The target is a bacterial 2-iminobutanoate/2-iminopropanoate deaminase.

Target sequence: MREIRRTEISDEWAHSGIVEAGDYVFISYCMGNEGQSIENQIHGAFDVLSERLETVGLTLASVVKMDCLFKDIADLSYLGEIIKKRFGGNYPSRKAFETKFVREGIRFQVDAIAFRG

Starting nanobody, numbered sequentially along the chain: QVQLQESGGGLVQAGGSLRLSCTTSGFKFRVYNMSWFRQAPGEEREFVGEITGSDGNTRYADSVKGRFTISRDNAKNTFYLQMNSLKTEDTAVYYCARPIWDGFGDSEKDYGPWGQGTQVTVSS

Predicted starting complex, target first:
């Protein structure tokens, strides 16, 4: 029997931050270092993603899919080198796009799907 | 385990100052926004102010703007609330908080876990 486990629940926002569904784990958007440089925000978002993955016994190496959201798509040029550094050659499938964030100081967010493997 | 410990509360006369501290552990403090809330007797916790991952990016509730200042020391996993020109209506238990998830507002439901808080009492 496949089970679904939801954690990091916000009733106010009707939102589960983490959903575990069988072998897959869905992590809602991550961000960090708000107000700092785009490079620091990308690293901060991956730090938060890594911390949340640890709560379910996983690491960045478990990530198979990411959506990478930018305030300004020109900042995509910073993403590749940082992914190489943080993921060590095992690159997730990903999409990158431009969007408007609810907070002015945010330049980057990421959400992810991980696989227990 | 995420832990937050408030300190520095006490009794002070109106017009006086206090500095509160929040010491944290169990998470990567430097990448998170951090917030102060307060709760007067019989009321819900209300947002006081927030500091983002940069020392220069703060925001405050209108009732404290210009009187309260938030700062952080990432090396010590600690952030602070400097309270100046205190008024009797500032009397409350003050709580520090980390967001459950990034990017959302001033609701106490977006934060946790909560510690015991530190009492600030402002006498006239």
């Amino acid at each position: 029997m496949r089970e679904i486990r939801r954690t990091e629940i916000s009733d106010e926002w009707a939102h589960s931050g983490i959903v575990e569904a069988g072998d897959y784990v869905f992590i809602s958007y991550c961000m960090g270092n708000e107000g700092q440089s785009i490079e620091n925000q990308i690293h901060g978002a991956f730090d938060v993603l890594s911390e949340r993955l640890e709560t379910v016994g996983l690491t960045l190496a478990s990530v198979v899919k990411m959506d990478c959201l930018f305030k300004d798509i020109a900042d995509l040029s910073y993403l590749g080198e940082i992914i190489k550094k943080r993921f060590g050659g095992n690159y997730p499938s990903r999409k990158a796009f431009e969007t408007k964030f609810v907070r002015e100081g945010i330049r980057f967010q990421v959400d992810a799907i991980a696989f227990r493997g | 385990q995420v832990q937050l410990q408030e300190s520095g509360g006490g009794l002070v006369q109106a017009g006086g100052s206090l500095r509160l501290s929040c010491t944290t552990s169990g998470f990567k403090f430097r990448v998170y926004n951090m917030s102060w809330f307060r709760q007067a007797p019989g009321e819900e916790r209300e947002f006081v102010g927030e500091i983002t991952g940069s020392d220069g990016n703060t925001r405050y509730a209108d009732s404290v703007k210009g009187r309260f200042t938030i700062s952080r020391d990432n090396a010590k996993n600690t952030f602070y609330l400097q309270m100046n020109s205190l008024k009797t209506e500032d009397t409350a238990v003050y709580y520090c908080a980390r967001p459950i998830w990034d990017g959302f507002g001033d609701s106490e439901k977006d934060y946790g876990p909560w510690g015991q808080g530190t009492q600030v009492t402002v006498s006239s």

All structures and effects on binding described here are computed by a prediction model, not measured in a laboratory.

The first design makes the swap Trp101Tyr in the binder's CDR3 loop. The starting nanobody, which serves as the reference, cannot be placed reliably on the target, so the tryptophan's partners are unknown. Carrying Trp101Tyr, the binder is predicted to bind less well than the reference. Its placement remains uncertain, and no contacts explain the loss.

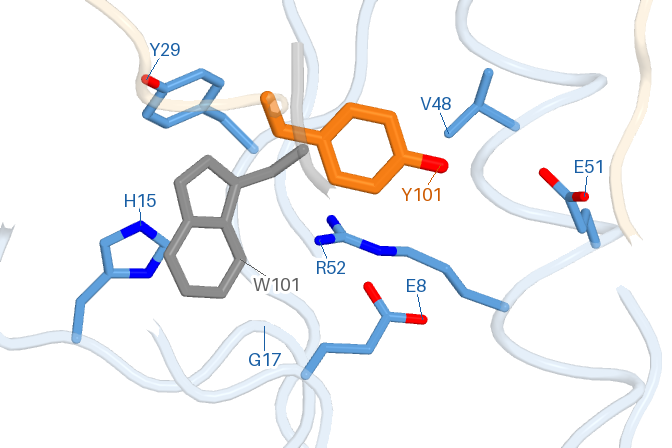
Trp101Tyr is shown with the old side chain in gray, the new one in orange and target residues, including Tyr29, Val48 and Arg52, in blue. In every panel, a dashed line is a polar contact in that particular model; some don't hold up in repeat predictions, and the text doesn't count them.

Lys28Arg exchanges one positive side chain for another in CDR1, again with no dependable contacts to start from. The change decreases predicted affinity for the target. The model still finds no convincing binding position, leaving the cause open.

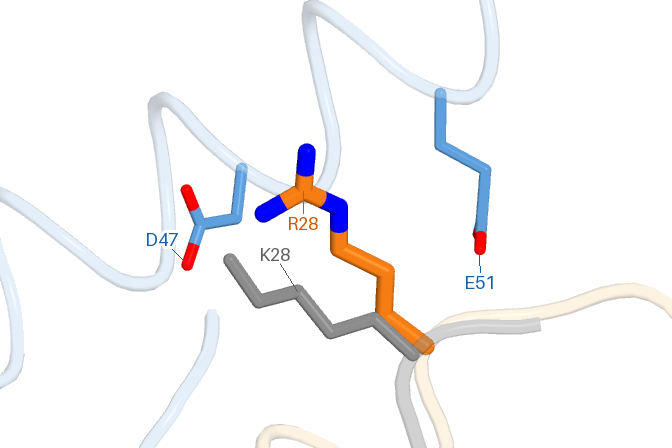
Lys28Arg is shown with target Asp47 and Glu51.

Arg30Ser/Asp102Phe replaces two charged residues, in CDR1 and CDR3 respectively, whose partners are likewise unknown. The prediction is a far better binder, and this design becomes the reference. It has a well-defined pose, in which binder Phe102 rests on target Ser10, His15 and Tyr29, while binder Ser30 grazes target Asn33 and Gln36. A nonpolar ring plausibly suits this partly aromatic patch better than a carboxylate, but neither swap can be credited alone.

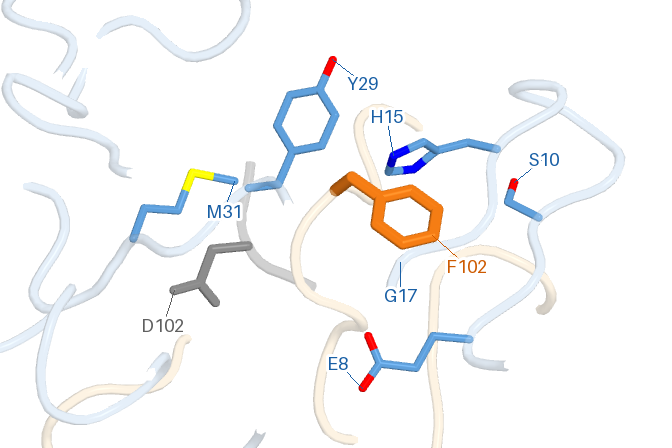
Asp102Phe is shown near target Ser10, His15 and Tyr29, with the old binder overlaid on the new pose.

Val31Tyr alters a CDR1 residue that lies against target Asn33 and shares a backbone-to-backbone hydrogen bond with it. The swap renders the binder far less potent in predicted binding. The pose becomes uncertain, which suggests that a large ring fits poorly where the two backbones meet.

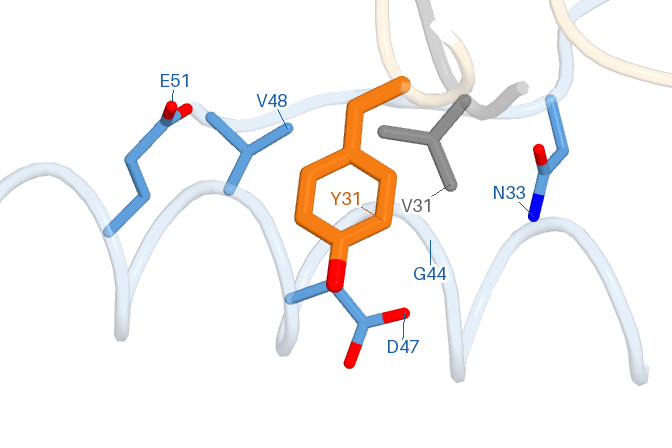
Val31Tyr is shown with target Asn33, Gly44, Asp47 and Val48.

Val31Ile/Phe104His changes the same valine together with a CDR3 phenylalanine that touches target Trp13, Tyr29 and Val102. The pair is expected to weaken binding greatly. Binder Ile31 keeps the valine's contacts and adds target Asp47 and Val48, whereas binder His104 loses target Tyr29. Among other shifts, binder Tyr32 stops packing against target Glu51. Crowding at position 31 or a more polar ring at 104 could be responsible.

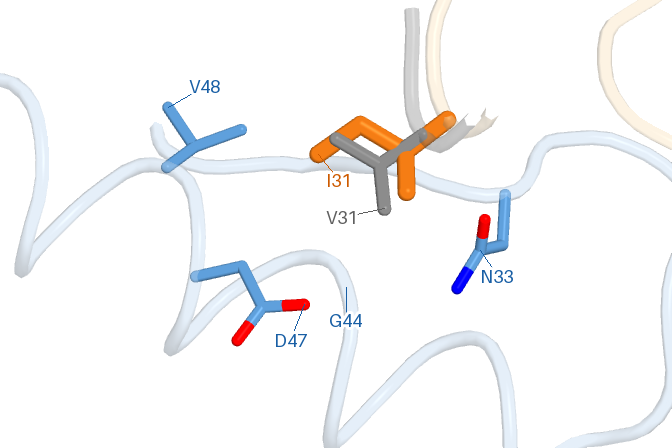
Val31Ile is shown with target Asn33, Gly44, Asp47 and Val48.

Trp101Pro removes a CDR3 ring that now contacts target Glu8, Tyr29, Val48 and Arg52. Due to this swap, the modelled interaction is reinforced, and the design becomes the reference. Proline touches only target Arg52, and some packing by binder Tyr32 and Phe104 also disappears. The contacts therefore do not explain the gain, although proline's restricted backbone may hold the loop in a favorable shape.

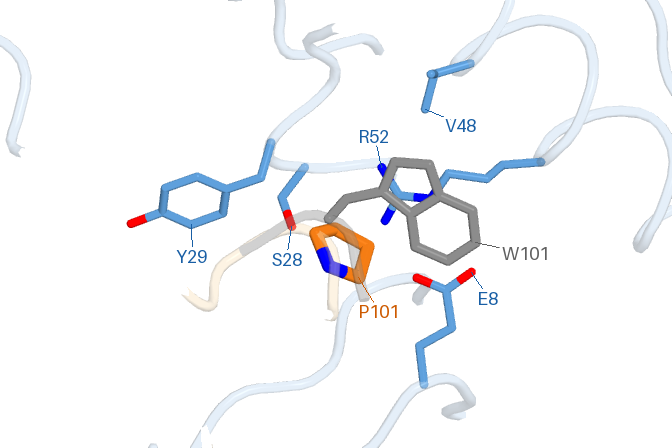
Trp101Pro is shown with target Glu8, Tyr29, Val48 and Arg52.

Arg98Gly removes a side chain at the base of CDR3 that only brushes target Glu51. Carrying it, the binder is severely impaired in predicted binding relative to the reference. No reliable pose remains. So slight a contact hardly accounts for this, and the arginine may instead support the loop.

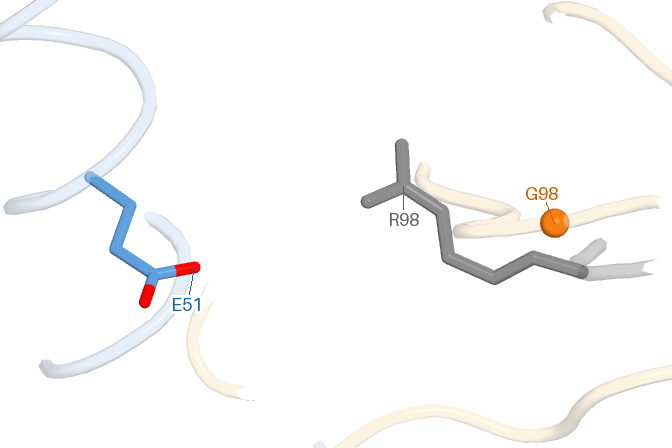
Arg98Gly is shown with target Glu51.

Asn33Thr changes a binder CDR1 residue that both packs against and hydrogen bonds to target Glu34. The change lowers computed affinity. Threonine keeps a hydrogen bond but loses the packing, and binder Phe104 parts from target Met31. The shorter, branched side chain seems to fit less closely.

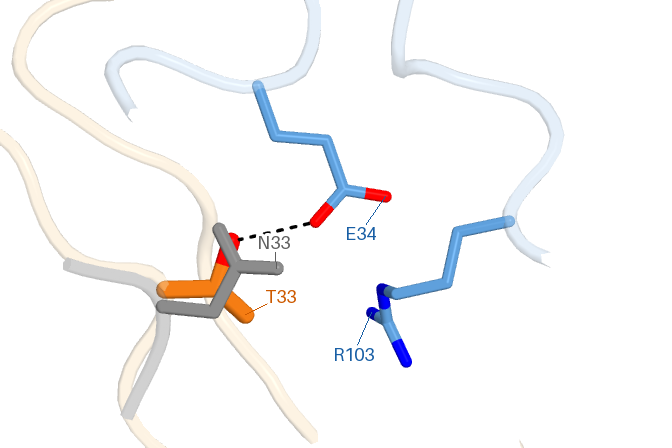
The binder's Asn33Thr is shown with target Glu34 and Arg103.

Tyr32Asn/Arg59Gln spans two loops. The CDR1 tyrosine leans on target Val48 and hydrogen bonds to target Glu51, while the CDR2 arginine sits near the like charge of target Arg103. The prediction is a much poorer binder, with no trustworthy pose. Losing the tyrosine may outweigh any relief of repulsion, but the two effects cannot be separated.

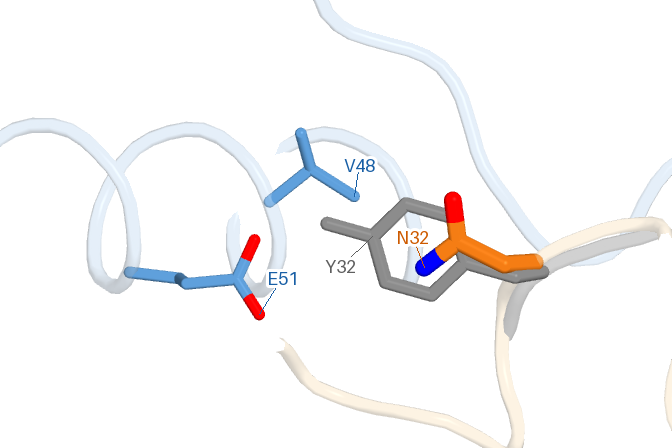
Tyr32Asn is shown with target Val48 and Glu51.

Phe102Met replaces the CDR3 ring that now lies against target Ser10, Trp13, His15 and Tyr29. The swap makes the binder more potent in predicted binding and is carried into the reference. Methionine retains the three ring-bearing partners and gives up the serine. Its flexible, nonpolar chain may settle among them more easily than a rigid ring.

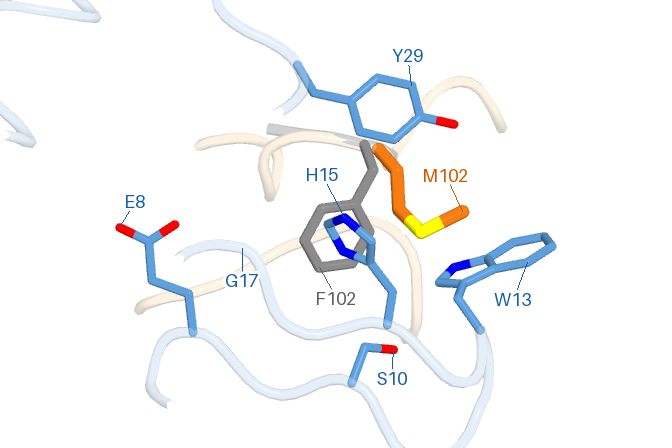
Phe102Met is shown with target Ser10, Trp13, His15 and Tyr29.

Lys109Ile alters a CDR3 residue that contacts target Glu12 and Trp13, with a backbone hydrogen bond to the latter. The swap is expected to leave binding about as it is, and the reference keeps lysine. Isoleucine touches both partners without the hydrogen bond, and binder Phe104 loses target Ile106. Neither the bond nor the positive charge appears essential.

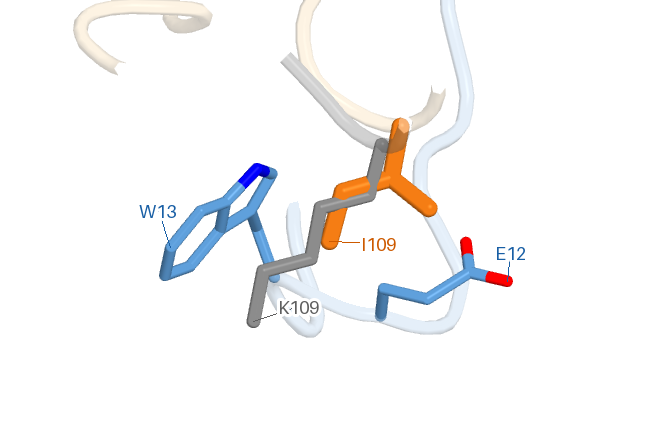
Lys109Ile is shown with target Glu12 and Trp13.

Phe27Asn/Lys109Arg changes that lysine along with a CDR1 phenylalanine that just reaches target Glu51. Due to these swaps, the modelled interaction is badly undermined. Binder Asn27 scarcely meets the target, binder Arg109 keeps only target Glu12, and binder Asn33 and Phe104 each lose some packing. The phenylalanine may brace CDR1 from within, though arginine at 109 could share the blame.

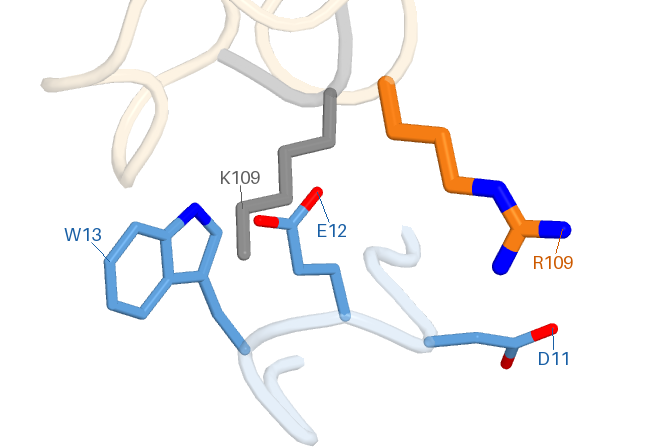
Lys109Arg is shown with target Asp11, Glu12 and Trp13.

Phe104Ala trims a CDR3 residue that nestles among target Tyr29, Met31, Val102, Arg103 and Ile106 and makes a backbone hydrogen bond with that arginine. Carrying alanine, the binder is predicted to bind far more weakly than the reference. Only the contact with target Val102 survives, presumably because a methyl group cannot fill this largely hydrophobic pocket.

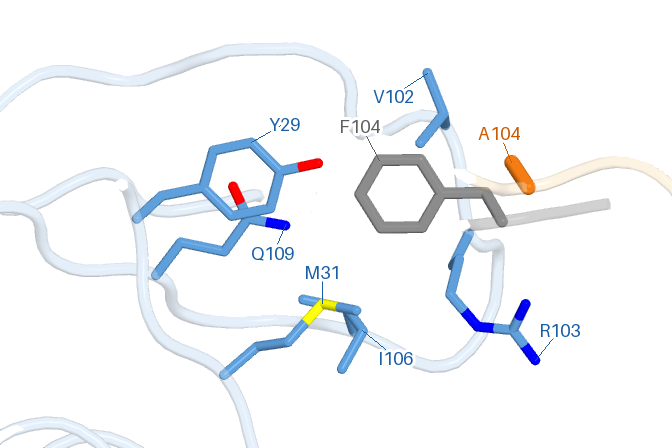
Phe104Ala is shown with target Tyr29, Met31, Val102, Arg103 and Ile106.

Ser30Leu enlarges a CDR1 residue in glancing contact with target Asn33. The change sharply decreases predicted affinity. Leucine makes the same marginal contact, while binder Lys109 loses its backbone hydrogen bond with target Trp13. These differences explain little, and the loop itself may prefer a small, polar residue here.

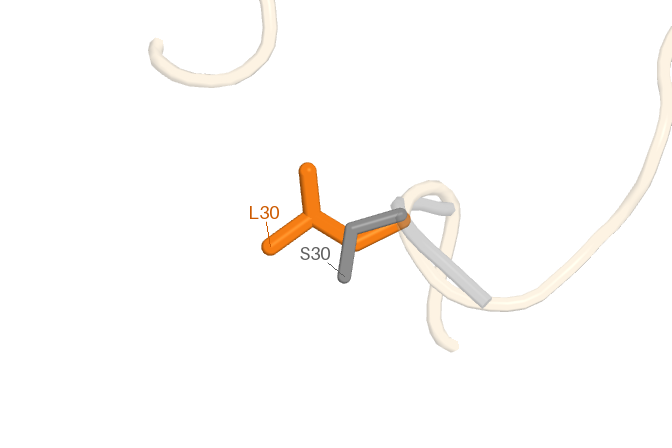
Ser30Leu is shown with no target residue near enough to draw.

Phe104Thr returns to the ring held between target Tyr29, Met31 and their neighbors. The model marks this as a far worse binder. Threonine reaches only target Trp13 and Val102. Also gone are the salt bridge from binder Glu50 to target Arg103 and the hydrogen bond from binder Asp110 to target Trp13. As with alanine, a small side chain seems unable to anchor the loop.

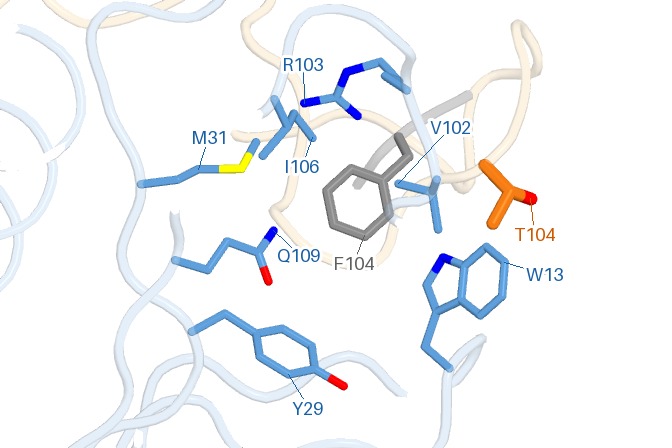
Phe104Thr is shown with target Trp13, Tyr29, Met31, Val102 and Arg103.

Arg98Ser puts a small polar residue in place of the CDR3 arginine that skims target Glu51. It renders the binder much less potent in modelled binding, and the pose is again unresolved. Since serine fares like glycine, the likely cause is the missing arginine side chain, rather than glycine's flexibility alone.

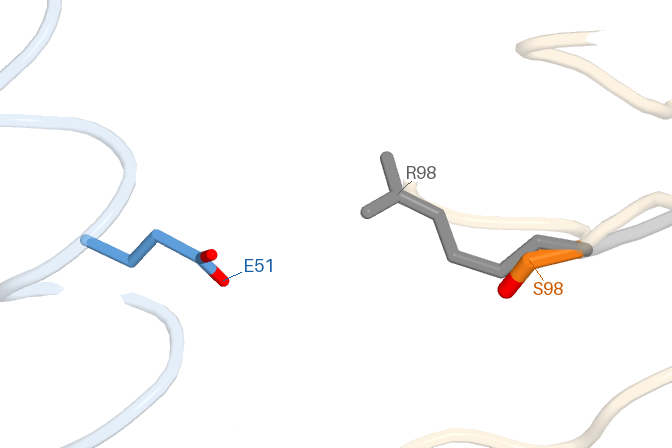
Arg98Ser is shown with target Glu51.

Lys109Tyr substitutes a ring for the CDR3 lysine lying on target Glu12 and Trp13. Binding is expected to stay roughly level, and the reference stands. Tyrosine contacts only the glutamate, and binder Phe104 again loses target Ile106. Together with isoleucine, this points to a tolerant position.

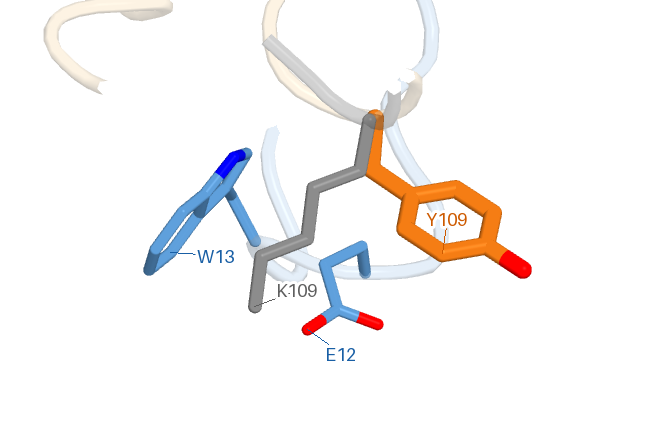
Lys109Tyr is shown with target Glu12 and Trp13.

Pro101Tyr replaces the CDR3 proline resting on target Arg52. Due to this swap, the predicted interaction is greatly weakened. Tyrosine touches target Glu8, Ser10, His15 and Gly17 and hydrogen bonds to the histidine. Other contacts appear too, but binder Met102 loses target Tyr29 and binder Phe104 loses target Met31. The ring probably gains its partners at the expense of its neighbors' fit, consistent with proline also outranking tryptophan.

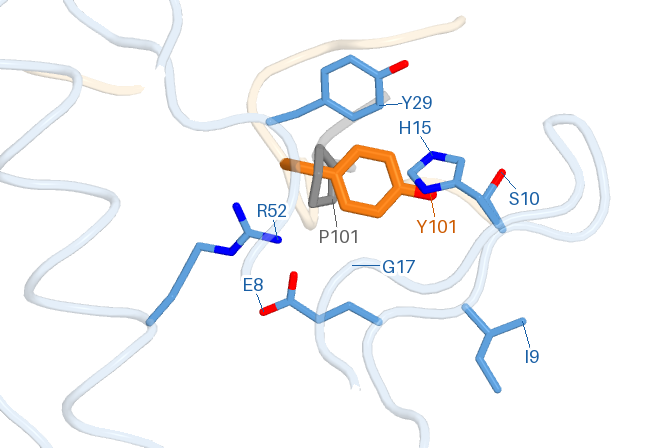
Pro101Tyr is shown with target Glu8, Ser10, His15, Gly17 and Arg52.

The best design overall carries Arg30Ser/Trp101Pro/Asp102Met. It has a confidently modelled interface and is predicted to bind far better than the starting nanobody.

Final sequence: QVQLQESGGGLVQAGGSLRLSCTTSGFKFSVYNMSWFRQAPGEEREFVGEITGSDGNTRYADSVKGRFTISRDNAKNTFYLQMNSLKTEDTAVYYCARPIPMGFGDSEKDYGPWGQGTQVTVSS

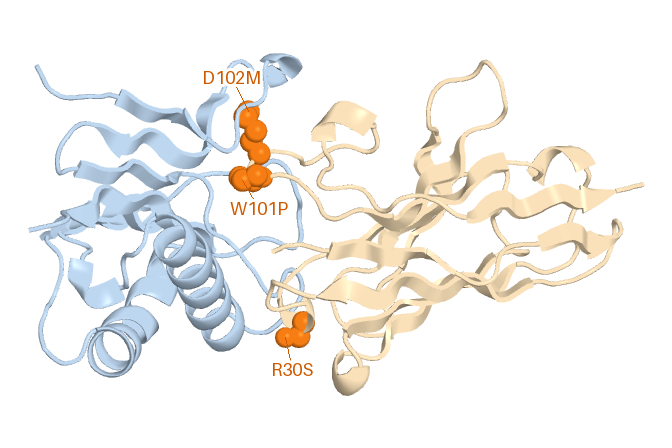
The whole final complex is shown with the target in pale blue, the binder in pale orange and the side chains of Arg30Ser/Trp101Pro/Asp102Met as orange spheres.

Against this target, the predictions favor a CDR3 that presents two hydrophobic side chains. Binder Phe104 supplies a large ring to the pocket around target Tyr29, Met31 and Val102, while flexible binder Met102 meets target Trp13, His15 and Tyr29. Binder Pro101 and Arg98 are preferred despite touching little, possibly because they shape the loop. Position 109 is more forgiving.

In CDR1, the predictions favor small Ser30, compact Val31 against the target's backbone, and polar Asn33 beside target Glu34. They also support keeping binder Phe27 and Tyr32, although both are changed only in paired swaps. Salt bridges from binder Lys28 to target Asp47 and from binder Glu50 to target Arg103 add complementary charges.

The changes to avoid in the binder, by these predictions, are bulk at 30 or 31, arginine at 28, threonine at 33, an aromatic ring at 101, and small side chains at 98 or 104. Keeping the hydrophobic anchors well seated appears to matter more than adding contacts.